Interviewer: The target is an HTH hxlR-type domain-containing protein from Actinomycetes. What is its binding site like?

Designer: It combines an arginine-rich, largely helical surface with a hydrophobic strand and a proline-rich loop. The structures are computed rather than measured, so every effect on binding is a prediction too.

Interviewer: The target sequence is: MDTDSQIVYAKDCPSRTVVSVLANKWSLYILGLLGQSDRPLRFTELRRHIEGVTQKSLTQALRNLERDGLVSRTVYPTIPPRVEYALTDLGHEAGALTTAIADWSRTNAARVQAARAAYDARTADGS

The starting nanobody, numbered sequentially rather than by an antibody scheme, is: EVQLVESGGGLVQPGGSLRLSCAASGFSISEYLMSWVRQAPGKGLEWIGVITDKGNLFYNPSLKSLVTISRDNSKNTLYLQMNSLRAEDTATYYCARIMDVDDDDYYNEDNIWGQGTTVTVSS

A model of the two together, with the target as the first chain:
Amino acid sequence: MDTDSQIVYAKDCPSRTVVSVLANKWSLYILGLLGQSDRPLRFTELRRHIEGVTQKSLTQALRNLERDGLVSRTVYPTIPPRVEYALTDLGHEAGALTTAIADWSRTNAARVQAARAAYDARTADGS
Amino acid sequence: EVQLVESGGGLVQPGGSLRLSCAASGFSISEYLMSWVRQAPGKGLEWIGVITDKGNLFYNPSLKSLVTISRDNSKNTLYLQMNSLRAEDTATYYCARIMDVDDDDYYNEDNIWGQGTTVTVSS
């Protein structure tokens, strides 16, 4: 039993795994679109609203979000088949967090850019 | 490259049985909704049924007693077993990987279709 003298984000820690899914930009866009929608969305609707995403990338992000319980996929027992995506309750909680990250980023973009420019100027002179 | 290749079609007598195969490459069939669809000469598409990624089966009610959909994930192959075949079952049979079905666009770019295999039931 190790002395609990520190908190570590271990490689296989459950919270780190969830953070990695949420840090995926396609996941952020999916959570945003589904969170703003007043109805479930179909795959093609999601793909058409996310500029630059491939079918493969969108499929994988949706699967990861479903696996983590943030997105529900409903397959209706109809012919022809109908498949829809929506946020779970947990997905709405995560969507609120991703919205907060987006809001912070938009509000603070100029401050971050200024800091980066200052850093780049210092390292370019010392390189 | 994503590809679906149907096989097993041919001539069969009324009352006979036939098993169609759909070999998939470039993806795992266990991860997608997979479907069988048929088109009789001069007719529109008729959906036969779906197997989901979780293995749940949904059938067209008018065909449910005549067909069985199954898959072998180790061979990445989808099957359609058809029994008690009738002349009206003469059609080209397609397998499909289904991401989205729109009211007006069954063939949208997110779905993948095989080339089809022809079944002829001759009286």

How do they meet?

Designer: In the binder's CDR3, D100 and D102 pair with target R42, while E109 and D110 pair with target R47. Binder W47, V50 and F58 lie against the proline-rich loop.

Interviewer: Does the E31Y/F58W mutant hold onto the target as well as the starting design?

Designer: It is predicted to hold far better, and becomes the running best. In CDR2, F58 rests on target P77; the larger W58 also reaches V75, Y76 and I79 and hydrogen-bonds to the T78 backbone. In CDR1, Y31 retains a backbone hydrogen bond to target R63. The broader packing is a plausible explanation, though neither edit is isolated.

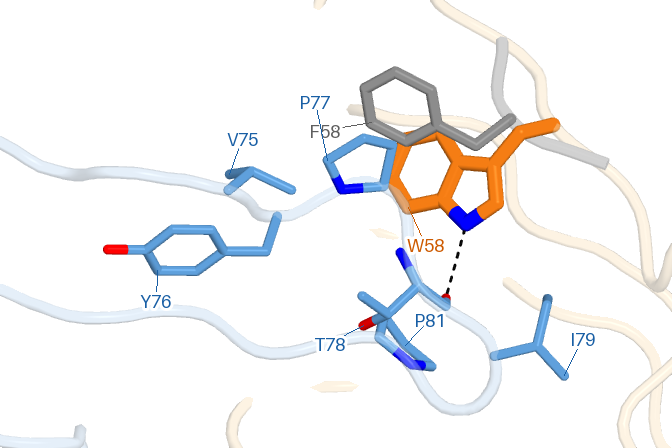
F58W beside target V75 to I79, with the old side chain gray, the new one orange and target residues blue. In every panel, a dashed line is a polar contact in that particular model; the text counts only contacts that most of the models share.

Interviewer: Is Y31A/Y59L/M99R expected to increase affinity?

Designer: No, a large decrease is expected. The mutant has no reliable pose, so its contacts are unknown. Beforehand, binder M99 sits against target F43, and arginine may bring unwelcome positive charge to this basic surface.

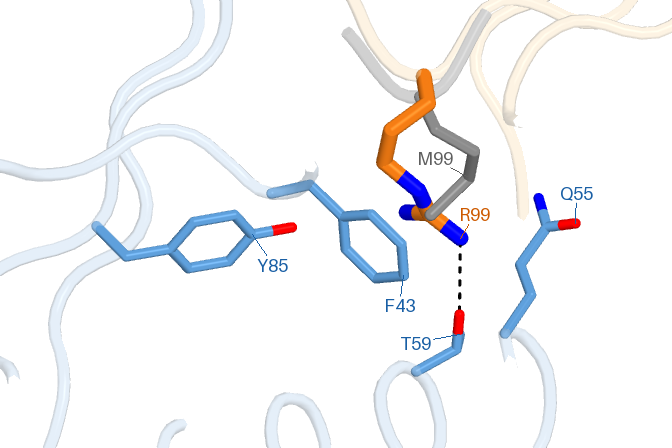
M99R near target F43, Q55 and Y85.

Interviewer: Does Y31F/M99W bind more tightly or more loosely than the running best?

Designer: Far more loosely, by prediction, with no convincing placement. Binder position 31 loses only a hydroxyl, whereas tryptophan replaces a flexible methionine beside target F43. Crowding is possible, but the edits cannot be separated.

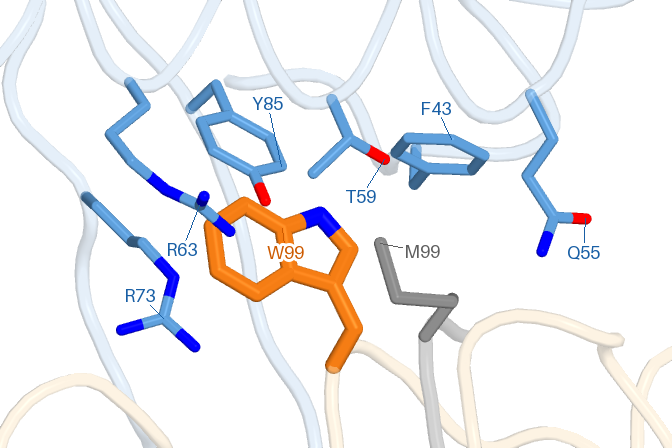
M99W near target F43, T59 and Y85.

Interviewer: Is binding diminished in T52V/W58F/D105W?

Designer: Yes, predicted binding falls sharply, and the pose is uncertain. Binder T52 only grazes target V75, but the other edits remove the indole that spans the target loop and the carboxylate that pairs with target R48. Either loss could matter.

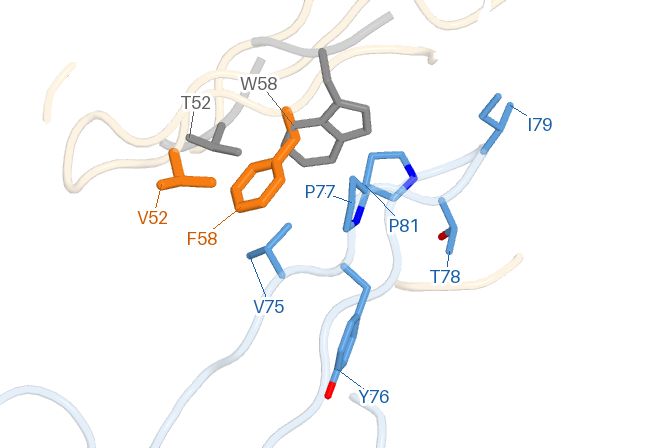
W58F and T52V beside target V75, P77 and I79.

Interviewer: Does T52I/D53W damage the interface?

Designer: Yes, binding is predicted to suffer badly, and no dependable complex emerges. In the running best, D53 in CDR2 forms a salt bridge with target R73. Tryptophan cannot supply that charge, and two enlarged neighbours may be hard to accommodate.

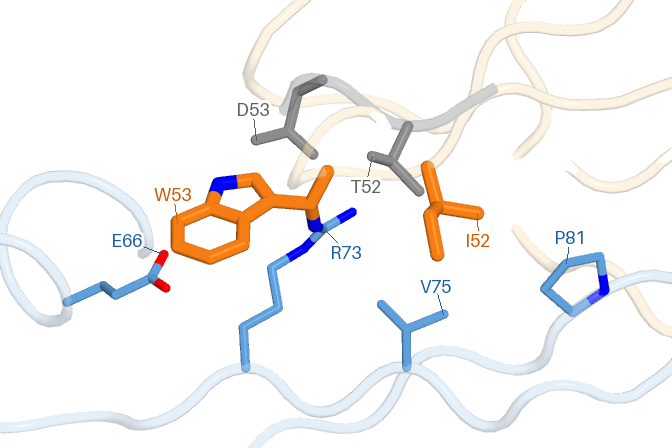
D53W and T52I near target E66, R73 and V75.

Interviewer: Does D100N/V101L/E109D hold on as well as the running best?

Designer: No, its predicted hold is much weaker, with the pose unresolved. Binder D100 pairs with target R42 and hydrogen-bonds to both the side chain and backbone of target T44. Asparagine keeps the shape without the charge, which may weaken that network. The accompanying edits alter side chains touching target P80 and R47.

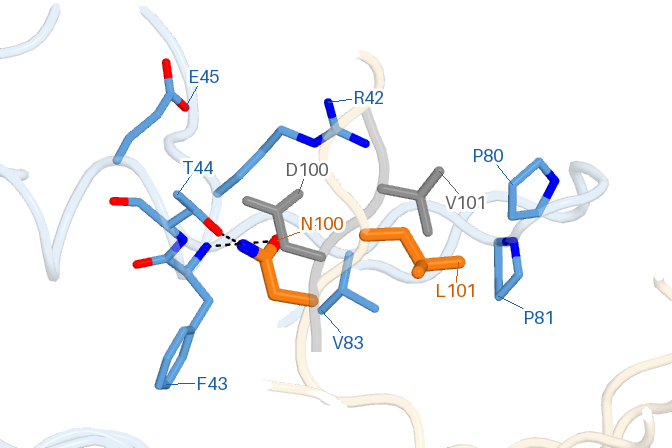
D100N and V101L near target R42, T44 and P80.

Interviewer: Should Y31F/D100H/E109Y raise affinity?

Designer: No, a steep drop is expected. Rings replace the two binder carboxylates that pair with target R42 and R47, probably spoiling the charge match. The new placement is too uncertain to reveal any replacement contacts.

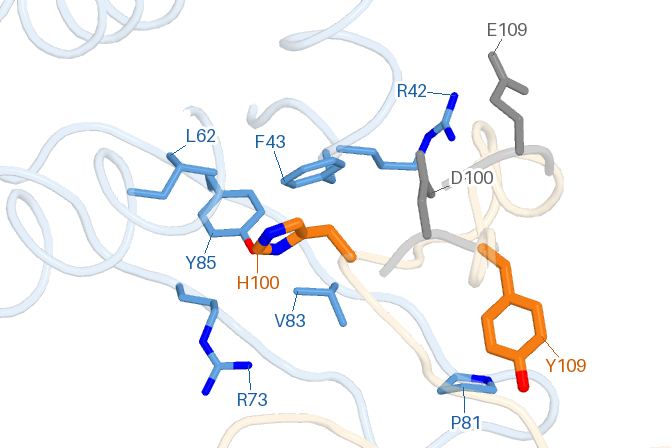
D100H and E109Y laid onto the earlier design's pose, with target R42, F43 and R73.

Interviewer: Is Y32F/M99E/Y107R a tighter or looser binder?

Designer: Neither; it is predicted to bind about as well, so the running best stays. In CDR1, F32 settles against target T59, which Y32 only brushes. Binder E99 still lies against target F43, and binder position 107 has no steady contact either way. Elsewhere, binder N108 loses its contacts with target T44, and D110 a backbone hydrogen bond to target Q55, so gains and losses may cancel.

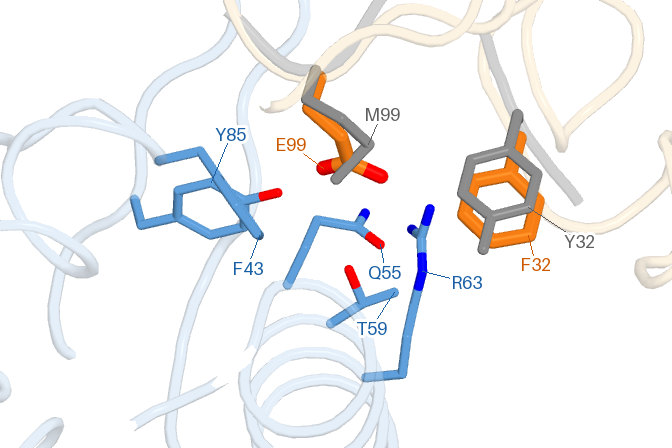
M99E and Y32F near target F43, T59 and R63.

Interviewer: Does Y32S/W58V/R97Q diminish binding?

Designer: Yes, greatly, in the prediction. Binder V58 still touches the loop but gives up target V75, Y76 and the T78 hydrogen bond. Binder Q97 merely grazes target Q55, where R97 makes a hydrogen bond, and S32 has no stable partner. New packing by binder V50 and M99 apparently cannot compensate.

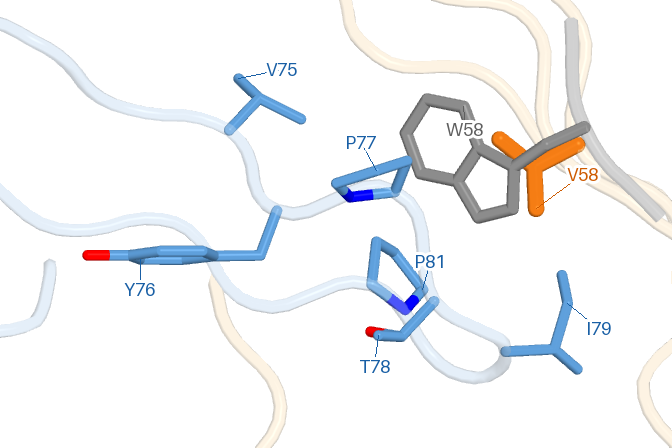
W58V beside target V75 to I79.

Interviewer: Does D100T/D102N/N108R harm the interface?

Designer: Yes, severe harm is predicted, without a trustworthy pose. Both binder charges facing target R42 disappear, and arginine replaces an asparagine that hydrogen-bonds to target T44. A more positive CDR3 probably suits this patch poorly.

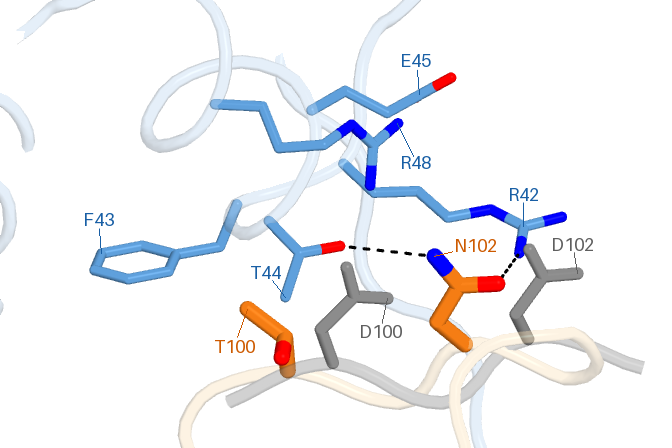
D100T and D102N near target R42 and T44.

Interviewer: Does V50I/W58Y/Y59W keep its hold on the target?

Designer: It is predicted to hold less well. Binder I50 adds target I79 to its P81 contact, and W59 still only skims I79. Binder Y58, however, retains just target P77, suggesting that a single aromatic ring cannot match tryptophan's coverage.

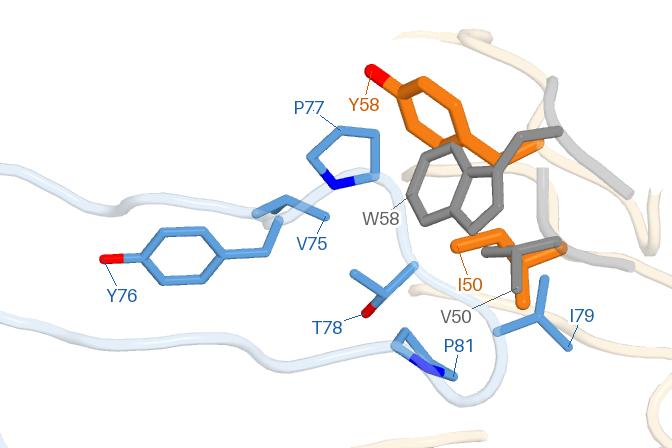
W58Y and V50I beside target P77, I79 and P81.

Interviewer: Is higher affinity expected from N108T/E109W?

Designer: No, much lower affinity is expected, and the mutant cannot be placed reliably. Beforehand, binder N108 hydrogen-bonds to target T44, while E109 pairs with target R47 and R48. Lost polar contacts or tryptophan's bulk could be responsible.

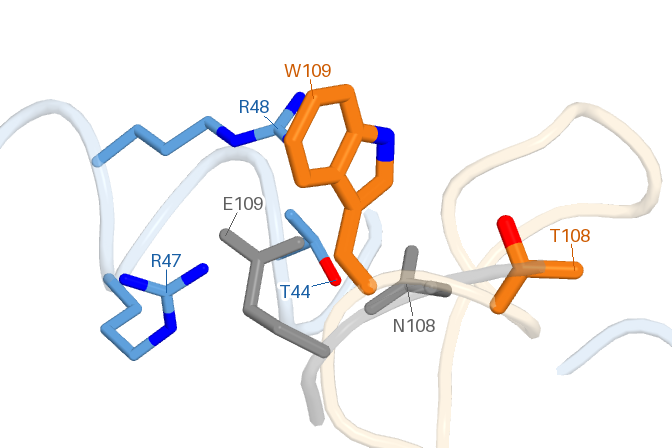
E109W and N108T laid onto the earlier design's pose, with target T44, R47 and R48.

Interviewer: Does Y32E/W58F/Y59I tighten or loosen binding?

Designer: Predicted binding is far looser, with no clear pose. Both binder tyrosines touch the target only lightly, so losing W58's broad contact is a natural suspect, although the tyrosines might also support the nanobody's own structure.

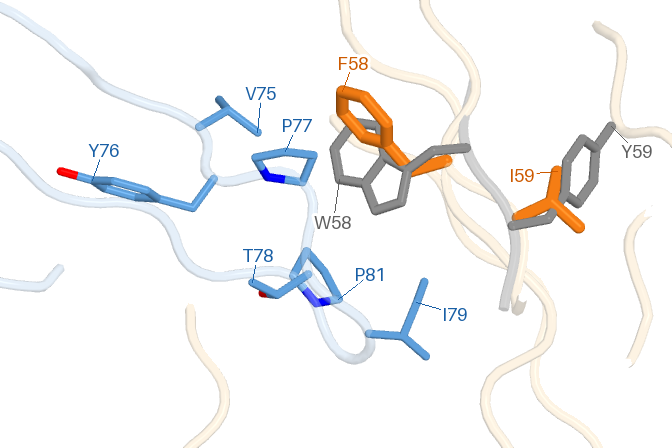
W58F and Y59I beside target P77, T78 and I79.

Interviewer: Is binding reduced in D100Y/V101I/D102N?

Designer: Yes, a large reduction is predicted, and the new contacts are undetermined. Again, both acidic partners of target R42 are gone. Tyrosine may also be too large where the binder's aspartate fits against target T44.

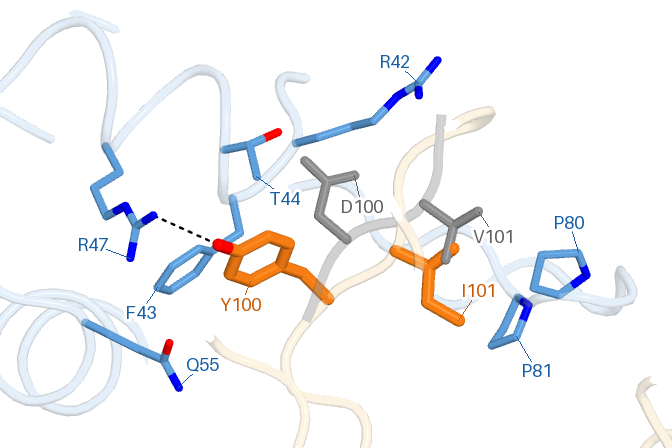
D100Y and V101I near target R42, T44 and P80.

Interviewer: Does Y32F/D103P/Y106P damage the interface?

Designer: No, it is predicted to benefit binding, and becomes the running best. Binder F32 again rests on target T59. Neither proline makes a steady contact, and binder Y106's packing against target P80 is lost, so contacts do not readily explain the gain. The prolines might stiffen CDR3 in a suitable shape.

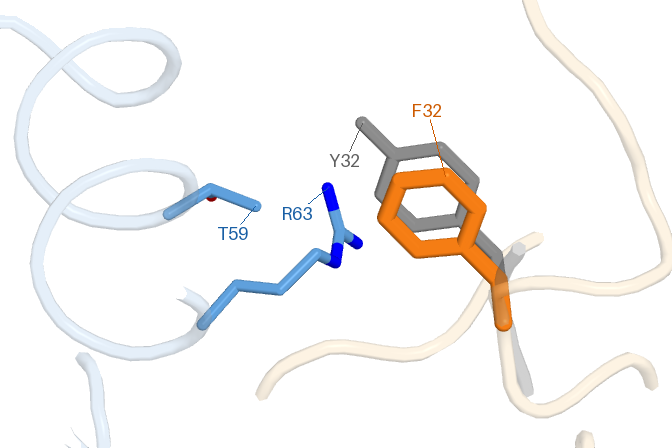
Y32F beside target T59 and R63.

Interviewer: Does Y31I/T52V hold on as well as this new running best?

Designer: No, its predicted hold is weaker. Binder I31 makes a backbone hydrogen bond to target R63, which Y31 now only brushes, and V52 grazes target V75 just as threonine does. These contacts leave the decline unexplained.

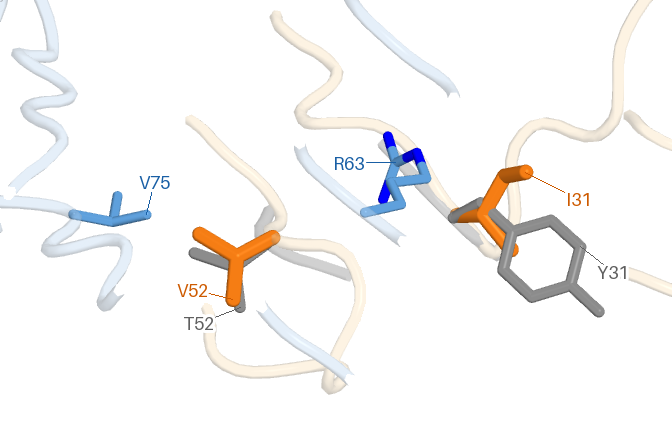
Y31I and T52V with target R63 and V75.

Interviewer: Is Y31E/D53S/E109D expected to improve affinity?

Designer: No, a large decrease is expected. Binder E31 gains a salt bridge to target R63, and D109 keeps one to target R47, though without the packing. Binder S53 loses the bridge to target R73, and framework W47 loses contact with target I79. Those losses may outweigh the new charge pair.

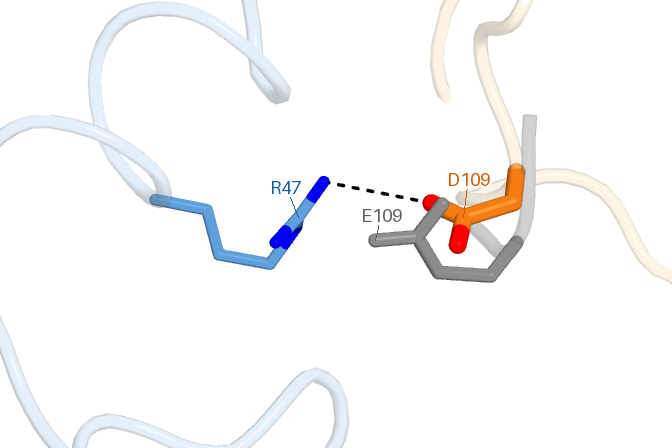
E109D beside target R47.

Interviewer: Does S28T/D105N/E109D bind more tightly or more loosely?

Designer: Neither; predicted binding is about the same, and the running best stays. Binder positions 28 and 105 have no steady contacts before or after. Here D109 loses target R47 and only grazes target Q55. That suggests this salt bridge is dispensable, perhaps because binder D110 also engages that arginine, and that E109D alone is unlikely to explain the previous mutant.

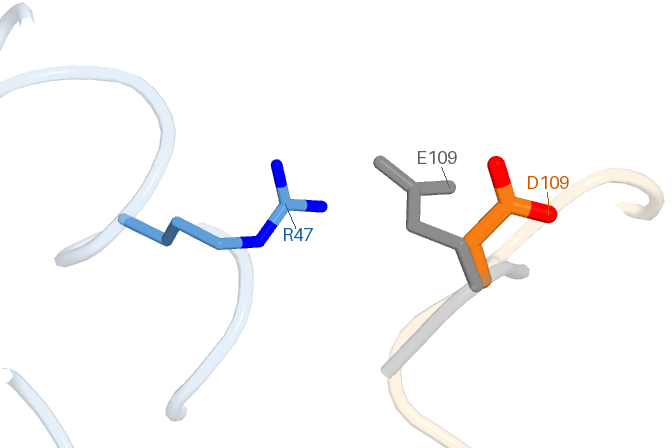
E109D with target R47.

Interviewer: Which design is best overall?

Designer: The one carrying E31Y/Y32F/F58W/D103P/Y106P. It is predicted to bind far better than the start, with moderate confidence in the modelled interface. Its sequence is: EVQLVESGGGLVQPGGSLRLSCAASGFSISYFLMSWVRQAPGKGLEWIGVITDKGNLWYNPSLKSLVTISRDNSKNTLYLQMNSLRAEDTATYYCARIMDVDPDDPYNEDNIWGQGTTVTVSS

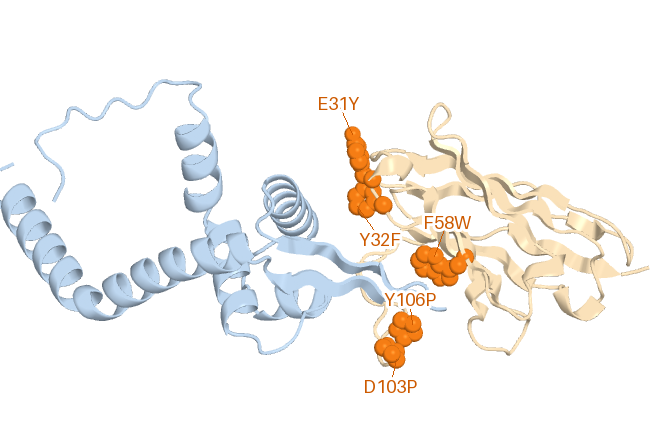
The final complex, with the target pale blue, the binder pale orange and side chains that differ from the start as orange spheres.

Interviewer: What does this target want from a binder?

Designer: The predictions favor tryptophan at binder position 58, covering target V75 to I79 and hydrogen-bonding to the loop's backbone. Binder L33, W47, V50, N60 and V101 complete the packing around that strand and loop. They also favor aspartates facing the target's arginines: binder D53 for R73, D100 and D102 for R42, and D110 for R47, with D100 and D110 also hydrogen-bonding to target T44.

Nearby, binder R97 donates a hydrogen bond to target Q55, F32 offers a ring to target T59, and an unbranched methionine or glutamate at binder position 99 fits against target F43. The best design also has tyrosine at 31 and prolines at 103 and 106, which make little direct contact.

Because the edits come in groups, each position's role remains an inference. Still, the predictions argue against shrinking binder W58, replacing D53 or D100, putting arginine or tryptophan at 99, or placing large aromatics at 109. They favor broad packing on the target's proline-rich loop and compact acidic side chains against its arginines.